# Antibody recognition of a thioredoxin-family protein from Paenibacillus popilliae

The target is a thiol-disulfide isomerase and thioredoxin from Paenibacillus popilliae, and the sequence shown may be only one of its domains. Proteins of this family typically exchange thiols and disulfides.

Target sequence: MILPKFMIQGGDVMSQDSYSEFLEALSMNREIEFTYNGTLYALVYHQEGWCLVNRNATLSKYYNDNLKLLELEIDGHTIKELLKNNKITIEVIF

The site is built mostly from strands and loops, with the end of a helix at Ser27 and Met28. Charged residues (Arg30, Glu31, Glu33, Glu91) lie close to hydrophobic ones (Leu40, Val53, Val92, Ile93, Phe94), and polar Asn29 and His46 sit among them.

The binder is an antibody Fv, numbered sequentially along each chain.

Starting design: VH: QVQLVQSGAEVKKPGASVKVSCKASGYTRRFNKLSWVRQAPGQGLEWMGVISYFLPPQYAQKLQGRVTMTTDTSTSTAYMELRSLRSDDTAVYYCARKLPGFRFVWGQGTTVTVSS VL: DIQMTQSPSSLSASVGDRVTITCRASEDISDLLSWYQQKPGKAPKLLIYAADNLETGVPSRFSGSGSGTDFTLTISSLQPEDFATYYCQQDLYNWTFGQGTKLEIK

Computed backbone of the complex, before any changes:
Amino acid sequence: MILPKFMIQGGDVMSQDSYSEFLEALSMNREIEFTYNGTLYALVYHQEGWCLVNRNATLSKYYNDNLKLLELEIDGHTIKELLKNNKITIEVIF
Amino acid sequence: QVQLVQSGAEVKKPGASVKVSCKASGYTRRFNKLSWVRQAPGQGLEWMGVISYFLPPQYAQKLQGRVTMTTDTSTSTAYMELRSLRSDDTAVYYCARKLPGFRFVWGQGTTVTVSS
Amino acid sequence: DIQMTQSPSSLSASVGDRVTITCRASEDISDLLSWYQQKPGKAPKLLIYAADNLETGVPSRFSGSGSGTDFTLTISSLQPEDFATYYCQQDLYNWTFGQGTKLEIK
Repeated sequence: MILPKFMIQGGDVMSQDSYSEFLEALSMNREIEFTYNGTLYALVYHQEGWCLVNRNATLSKYYNDNLKLLELEIDGHTIKELLKNNKITIEVIF
Repeated sequence: QVQLVQSGAEVKKPGASVKVSCKASGYTRRFNKLSWVRQAPGQGLEWMGVISYFLPPQYAQKLQGRVTMTTDTSTSTAYMELRSLRSDDTAVYYCARKLPGFRFVWGQGTTVTVSS
Repeated sequence: DIQMTQSPSSLSASVGDRVTITCRASEDISDLLSWYQQKPGKAPKLLIYAADNLETGVPSRFSGSGSGTDFTLTISSLQPEDFATYYCQQDLYNWTFGQGTKLEIK
């Protein structure tokens, strides 16, 4: 697979943590797919706003400000906490 | 290399159905954000609907009830079926997929002609 | 649905001219706008993504600008191969397209 210009691999990956990567993507209104504990989740814009989803469910209410998604909890921890503790693997940023 | 290859041209009579296929290669992750778009002769681009991995398919309101979009993951193929065809359904039908990094890939198009 | 309004619907211009096509969204779409070029019998070709990013292989005479609701595609010096129809497309929620701008040789 040829990597898009936006998703350059190499030397810059080691200098950017997952939390910073999420913030940058959300500030650019990008949808994100990620895994936590083997479960695939996504932050998506749907119908009435931004929400957290997995394969079978909308897991949150809708938000106009997608930064509020970082305050949502998975297993009693906020997504922000999970990112800062390196518990989340980013799969795709659109 | 990411590609979408569509099935060949179809000629149908009013009242029939058509099912267009769109085979993906080069990006084998789950089908997500794959749209169907059509273009009648001399007209603009019209979005028909989208397949999502996470949410049910969504269809353009004017096509609701006549269109079904499905996938077959074993063959990496998406399908669009349009039923109760009318002459104003004559168009080129495209599949198009959102890729990482704000990119899109389009199929080559499938001409569907509806005539009596 | 998010409505996309392109202006003008058609345009006559000469080789070497600077051409500007505008697109207005009915609501804030941030920078989630793409520009396409389409020639008869061909699928749309991506020119600009995320409002102002040039797709690989697209000549530098093409540029995009805008954010929110108002967007512009500019061709700085028109070439013979640029005569085509141009579409804007929003990608915030379910795609919608502008009605197209047909660019013809004068």

In its modelled complex, heavy-chain Arg29, Arg30 and Lys33 pair with target Glu91, Glu33 and Glu31. Heavy-chain Phe54 covers Leu40 and Val53, while the light chain meets Asn29, Arg30 and Tyr45. All structures and outcomes here are computed by a structure prediction model, not measured in a laboratory.

## 1. Heavy-chain Arg30→His/Lys33→Arg

In the starting design, the first reference, Arg30 forms a salt bridge with target Glu33 and lies against Leu40. Lys33 forms a salt bridge with Glu31. With both substitutions, the design is predicted to bind about as tightly as the reference, which stays unchanged. His30 hydrogen-bonds to Glu33, and Arg33 keeps the salt bridge to Glu31 while reaching the backbone of Tyr45. Polar partners for both glutamates survive, which probably explains the even result.

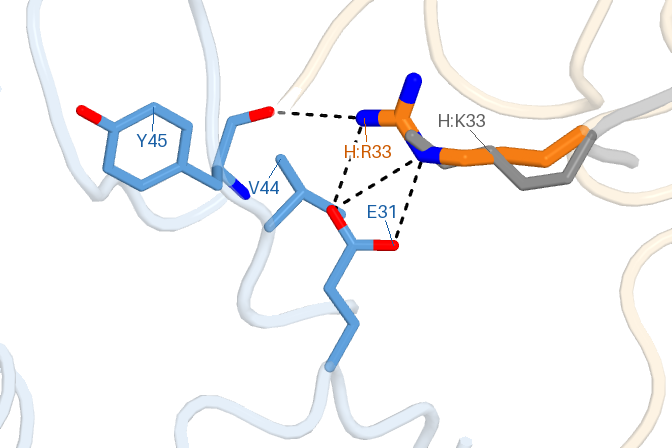
Heavy-chain Lys33→Arg with target Glu31, Val44 and Tyr45; the old side chain is gray, the new one orange and the target blue. Each close-up shows one of several predicted models, with close polar atoms joined by dashes; the text follows the consensus of the predictions, so the two can differ.

## 2. Light-chain Ser30→Asp/Leu54→Ile/Leu92→Phe

Ser30 hydrogen-bonds to target Asn29, Leu92 rests on Tyr45, and Leu54 has no steady contact. The triple substitution is predicted to bind far more weakly, and the reference stands. Asp30 only grazes Ser27 and Asn29, and Phe92 moves from Tyr45 to Asn29. Loss of the hydrogen bond at position 30 may contribute, but the trial does not separate the substitutions.

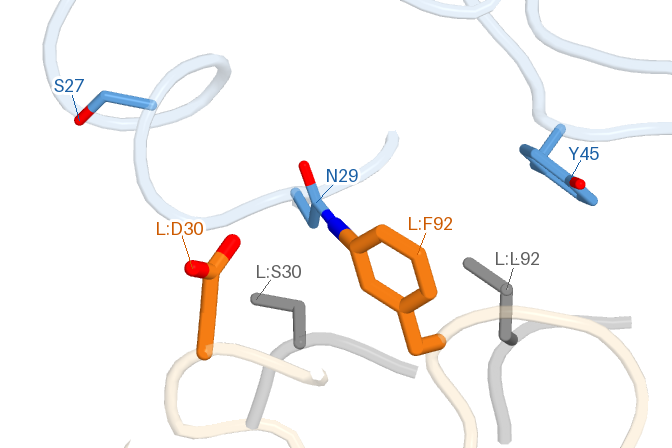
Light-chain Ser30→Asp and Leu92→Phe with target Ser27, Asn29 and Tyr45.

## 3. Heavy-chain Leu99→Met/Pro100→Phe with light-chain Leu92→Ile

Leu99 lightly touches target Phe94, Pro100 sits on Val92, and Leu92 rests on Tyr45. Predicted binding becomes far weaker with these substitutions, so the reference is retained. The model no longer places the binder reliably, leaving no contacts to interpret and no way to say which substitution matters most.

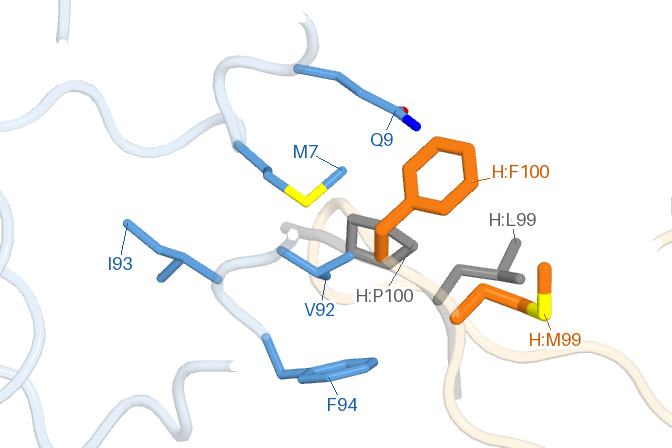
Heavy-chain Leu99→Met and Pro100→Phe with target Met7, Gln9, Val92, Ile93 and Phe94.

## 4. Heavy-chain Lys98→Ser/Phe102→Tyr with light-chain Leu92→Asn

Lys98 lies along target Phe94, which Phe102 only brushes, and Leu92 covers Tyr45. The combination is predicted to bind far more weakly and is set aside. Ser98 has little hold on Phe94, though Tyr102 now covers both Phe94 and Arg30, and Asn92 hydrogen-bonds to Asn29. The whole binder shifts, and these contacts do not explain so large a loss.

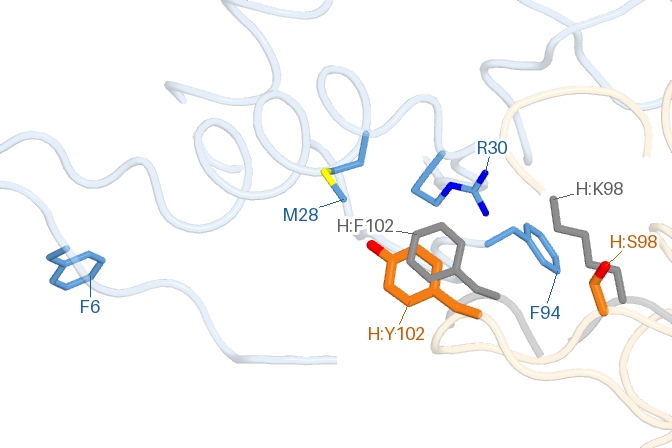
Heavy-chain Lys98→Ser and Phe102→Tyr with target Phe6, Met28, Arg30 and Phe94.

## 5. Light-chain Leu32→His/Asp52→Ser/Leu92→Arg

Leu32 lies on target Asn29, Leu92 on Tyr45, and Asp52 touches nothing steadily. This design is predicted to bind more tightly, and all three substitutions pass into the new reference. His32 hydrogen-bonds to the backbone of Met28 and rests on Arg30. Arg92 both hydrogen-bonds to Asn29 and lies against it, while Ser52 remains without contact. Polar side chains probably suit this polar patch better than leucines, although Asn92 in the previous trial shows that a bond to Asn29 is not enough by itself.

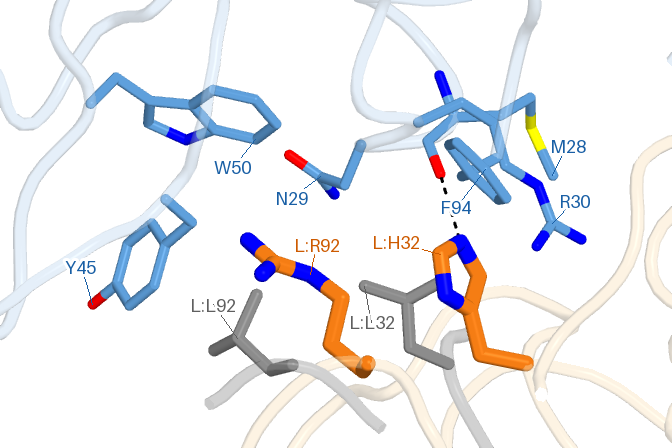
Light-chain Leu32→His and Leu92→Arg with target Met28, Asn29, Arg30, Tyr45, Trp50 and Phe94.

## 6. Heavy-chain Arg30→Tyr/Lys33→Leu/Gly101→Glu

Arg30 bridges to target Glu33 and covers Leu40, Lys33 bridges to Glu31 and touches Phe94, and Gly101 grazes Ile93. The substitutions are predicted to weaken binding by a large margin, and the reference does not change. Tyr30 still lies on Glu33 and Leu40, but Leu33 hardly meets Glu31, and Glu101 adds nothing visible. The likely cost is the loss of positive charge opposite the glutamates.

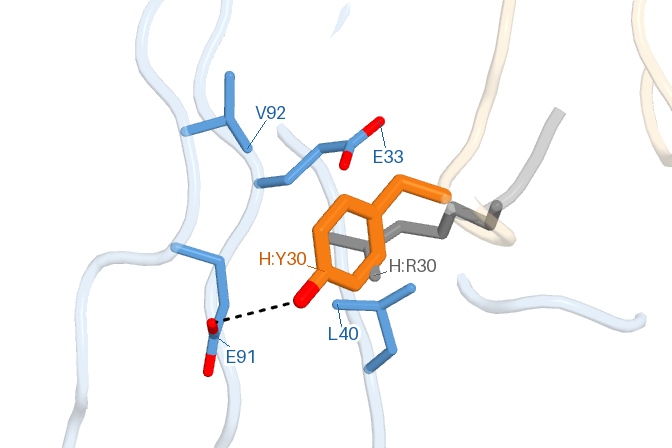
Heavy-chain Arg30→Tyr with target Glu33, Leu40, Glu91 and Val92.

## 7. Heavy-chain Leu99→Lys/Phe102→Asp

Leu99 makes slight contact with target Phe94, whereas Phe102 lies against Leu3, Arg30, Ile93 and Phe94. The pair is predicted to bind far more weakly than the reference, which is kept. Lys99 and Asp102 make only light contacts, and the binder shifts. Placing two charged side chains where hydrophobic ones sat beside Phe94 is a plausible cause.

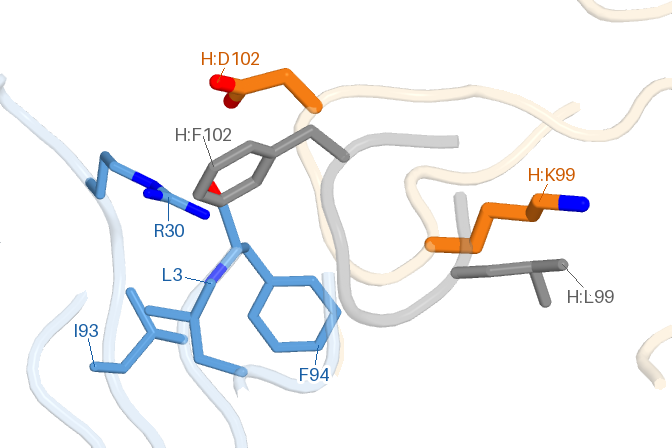
Heavy-chain Leu99→Lys and Phe102→Asp with target Leu3, Arg30, Ile93 and Phe94.

## 8. Heavy-chain Arg29→Phe/Leu55→Met with light-chain His32→Trp

Arg29 forms a salt bridge with target Glu91 and lies on Val92. Leu55 covers His46, and His32 hydrogen-bonds to the backbone of Met28 while resting on Arg30. Together the substitutions are predicted to bind far more weakly, so none is adopted. The model finds no dependable placement for the binder. Phe29 cannot replace the charge pairing with Glu91, which may matter, but the three effects remain entangled.

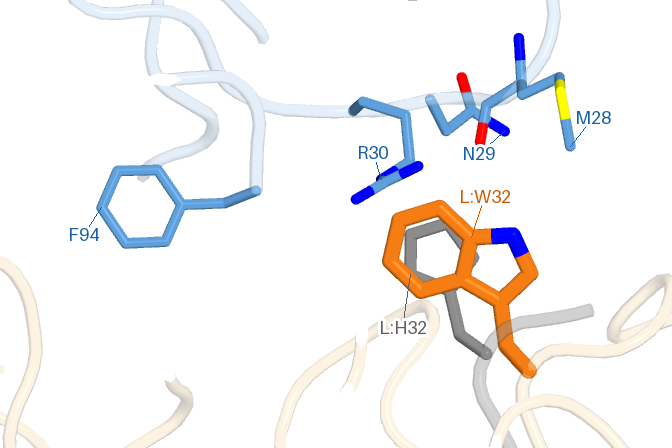
Light-chain His32→Trp with target Met28, Asn29, Arg30 and Phe94.

## 9. Heavy-chain Tyr53→Phe with light-chain Ser30→Thr/Tyr93→Glu

Tyr53 rests on target Leu40 and Arg55, Ser30 hydrogen-bonds to Asn29, and Tyr93 lies on Tyr45. Predicted binding is essentially level with the reference, which remains in place. Phe53 keeps Arg55, Thr30 bonds to the backbone of Met28 instead, and Glu93 still covers Tyr45. Each position retains some contact, which probably accounts for the small net effect.

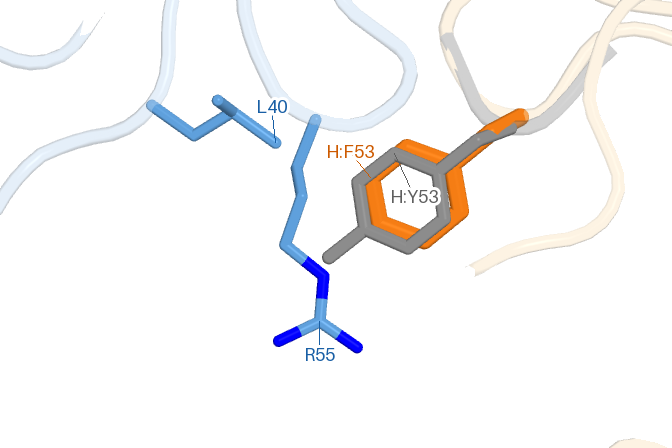
Heavy-chain Tyr53→Phe with target Leu40 and Arg55.

## 10. Heavy-chain Arg30→Ser/Lys33→Val/Tyr53→Phe

Arg30 pairs with target Glu33 and lies on Leu40, Lys33 pairs with Glu31 and touches Phe94, and Tyr53 covers Leu40 and Arg55. The triple change is predicted to bind far more weakly and is not carried forward. Ser30 hydrogen-bonds to Glu33, but Val33 and Phe53 lose steady contact, and the binder moves. As in trial 6, removing both positive charges near the acidic residues is the likeliest fault.

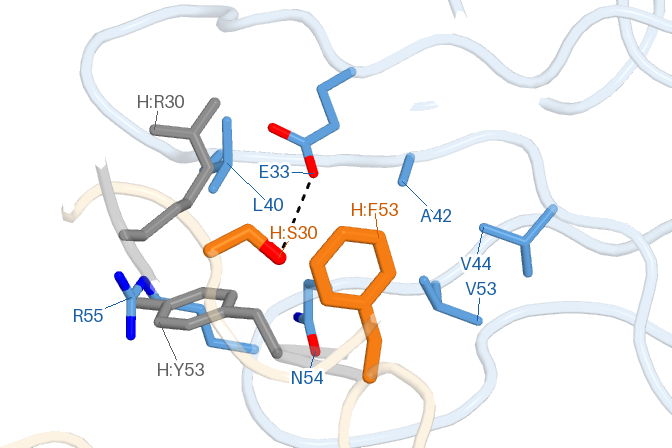
Heavy-chain Arg30→Ser and Tyr53→Phe with target Glu33, Leu40, Ala42, Val44, Val53, Asn54 and Arg55.

## 11. Heavy-chain Tyr53→Phe/Phe54→Tyr/Phe102→Gly

Tyr53 covers target Leu40 and Arg55. Phe54 spans Glu33, Leu40, Ala42, Val53 and Asn54, and Phe102 lies on Leu3, Arg30, Ile93 and Phe94. Despite the breadth of these contacts, the design is predicted to bind about equally well, and the reference holds. The binder shifts: Phe53 loses steady contact, Tyr54 keeps only Arg55, and Gly102 grazes Phe94. Heavy-chain Phe31 now covers Glu33, Leu40 and Tyr41, which may compensate.

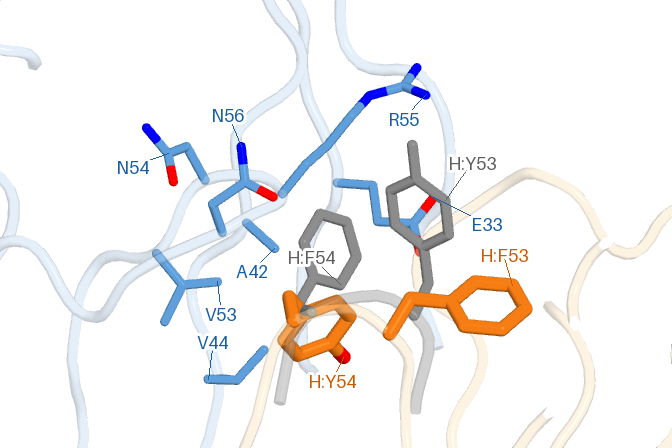
Heavy-chain Tyr53→Phe and Phe54→Tyr with target Glu33, Ala42, Val44, Val53, Asn54, Arg55 and Asn56.

## 12. Heavy-chain Ser52→His with light-chain Ser30→Asn

Ser52 has no steady contact, and Ser30 hydrogen-bonds to target Asn29. Binding is predicted to be tighter, and both substitutions enter the reference. Asn30 keeps the bond to Asn29 and adds contact with Met28; His52 still touches nothing steadily. Heavy-chain Phe31 also settles over Glu33, Leu40 and Tyr41. The larger, uncharged Asn30 probably helps, but its share is not isolated.

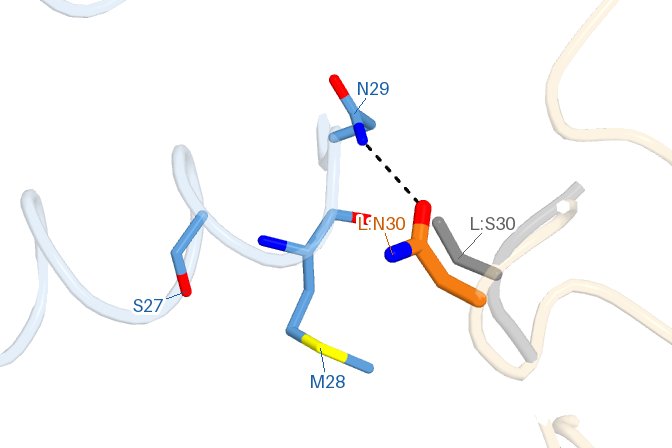
Light-chain Ser30→Asn with target Ser27, Met28 and Asn29.

## 13. Heavy-chain Phe31→Asp/Asn32→Ser/Phe102→Arg

Phe31 now covers a broad patch of the target from Glu33 and Leu40 to Val53 and Arg55. Asn32 touches Phe94, and Phe102 lies on Arg30, Ile93 and Phe94. The substituted design is predicted to bind more weakly, leaving the reference as it was. Asp31 gains a salt bridge with Arg55 but sits near like-charged Glu33; Arg102 likewise faces Arg30, and Ser32 keeps Phe94. Repulsion between like charges is a reasonable inference.

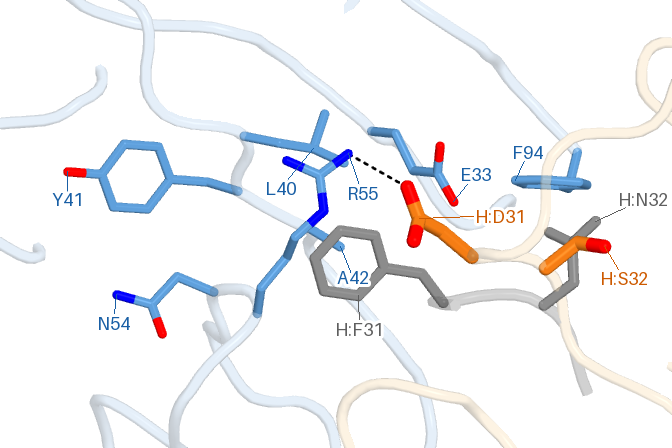
Heavy-chain Phe31→Asp and Asn32→Ser with target Glu33, Leu40, Tyr41, Ala42, Asn54, Arg55 and Phe94.

## 14. Heavy-chain Gln58→Glu with light-chain His32→Leu

Gln58 grazes target Gln47, while His32 hydrogen-bonds to the backbone of Met28 and rests on Arg30. The pair is predicted to bind more weakly, and neither substitution is kept. Glu58 gains contact with His46 and Gln47, including a hydrogen bond to the backbone of Gln47. Leu32 only skims Met28 and Asn29, and light-chain Asn30 loses its contacts. The nonpolar leucine cannot replace histidine's hydrogen bond, which probably outweighs the gain at position 58.

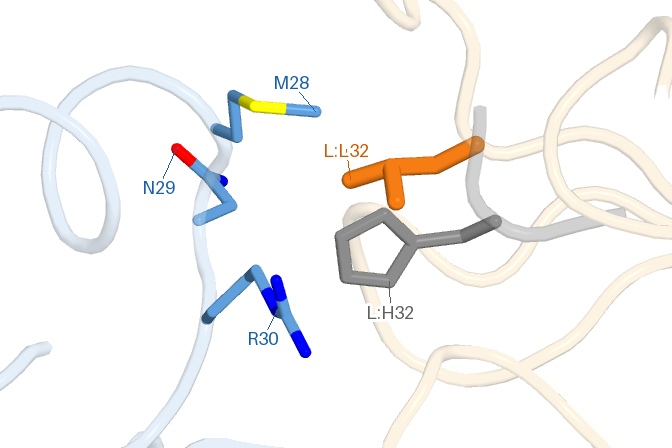
Light-chain His32→Leu with target Met28, Asn29 and Arg30.

## 15. Heavy-chain Pro100→Ala with light-chain Asn30→Gly/His32→Tyr

Pro100 lies on target Val92 and Phe94, Asn30 meets Met28 and Asn29, and His32 engages Met28 and Arg30. These substitutions are predicted to bind far more weakly, and the reference persists. The model gives no trustworthy arrangement of the complex, so contacts cannot apportion the loss. Gly30 does, however, remove a side chain that had held Asn29.

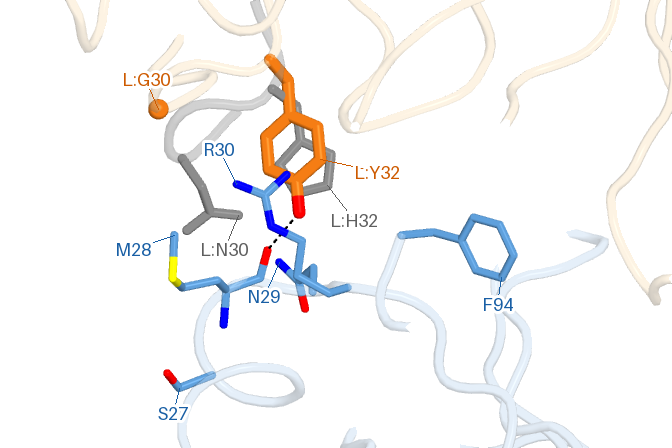
Light-chain Asn30→Gly and His32→Tyr with target Ser27, Met28, Asn29, Arg30 and Phe94.

## 16. Heavy-chain Leu55→Phe with light-chain Tyr93→Arg

Leu55 rests on target His46, and Tyr93 on Tyr45. The outcome is predicted binding on a par with the reference, which is left alone. Phe55 keeps His46 and adds Val44, while Arg93 still lies on Tyr45. Both sites preserve their main contact, a likely reason for the balance.

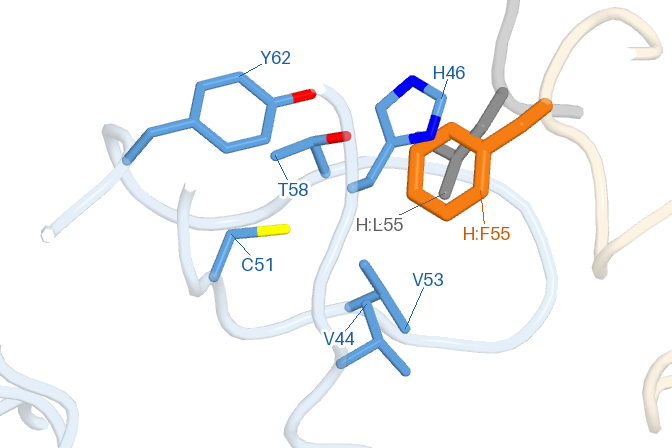
Heavy-chain Leu55→Phe with target Val44, His46, Cys51, Val53, Thr58 and Tyr62.

## 17. Heavy-chain Phe54→Leu/Gln58→Glu with light-chain Tyr93→Lys

Phe54 lies on target Val53, Arg55, Asn56 and Ala57; Gln58 grazes Gln47, and Tyr93 covers Tyr45. The trio is predicted to bind more tightly and becomes the reference. Leu54 keeps all but Arg55, and Glu58 again engages His46 and Gln47. Lys93 holds Tyr45 and adds a salt bridge with Glu48. That new pairing of opposite charges may help, though the individual contributions are unresolved.

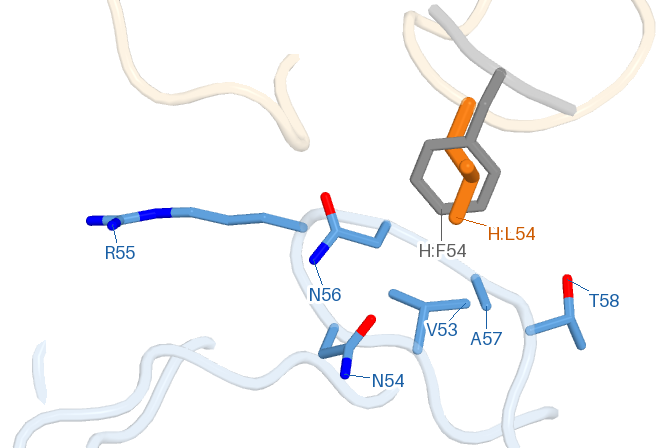
Heavy-chain Phe54→Leu with target Val53, Asn54, Arg55, Asn56, Ala57 and Thr58.

## The final design

The last reference is the overall best, predicted to bind far more tightly than the starting design. It carries heavy-chain Ser52→His/Phe54→Leu/Gln58→Glu and light-chain Ser30→Asn/Leu32→His/Asp52→Ser/Leu92→Arg/Tyr93→Lys.

Final sequence: VH: QVQLVQSGAEVKKPGASVKVSCKASGYTRRFNKLSWVRQAPGQGLEWMGVIHYLLPPEYAQKLQGRVTMTTDTSTSTAYMELRSLRSDDTAVYYCARKLPGFRFVWGQGTTVTVSS VL: DIQMTQSPSSLSASVGDRVTITCRASEDINDHLSWYQQKPGKAPKLLIYAASNLETGVPSRFSGSGSGTDFTLTISSLQPEDFATYYCQQDRKNWTFGQGTKLEIK

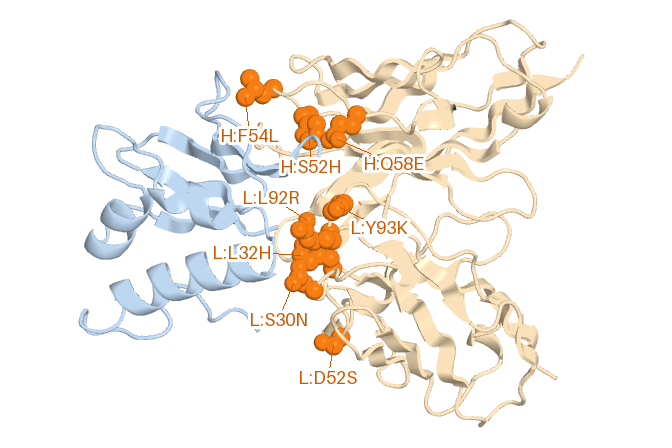
The whole final complex, with the target pale blue, the binder pale orange and the side chains that differ from the start shown as orange spheres.

## What this target wants from a binder

The predictions favor positive charge facing the target's acidic residues. Heavy-chain Arg29 pairs with Glu33 and Glu91, and Lys33 with Glu31; arginine also serves at position 33. Position 30 accepts histidine when its neighbors stay charged. Uncharged side chains at position 33 appear only in much weaker combinations.

Between these charges, heavy-chain Phe31 offers a broad hydrophobic surface to Leu40, Ala42 and Val53, and aspartate there is best avoided. Positions 54 and 55 favor hydrophobic side chains but tolerate some variation. Heavy-chain Leu99 and Pro100 are best left alone, since every combination changing them is predicted to be far weaker. Position 102 tolerates glycine in one combination, while charged replacements accompany losses.

On the light chain, the favored side chains are polar: Asn30 for Met28 and Asn29, His32 for Met28 and Arg30, and Arg92 for Asn29. Aspartate or glycine at 30, and leucine, tryptophan or tyrosine in place of His32, accompany weaker predictions. Position 93 is permissive, with lysine favored for its reach to Glu48.

Most substitutions were tried together, so these preferences are guides to further tests, not settled rules for each residue.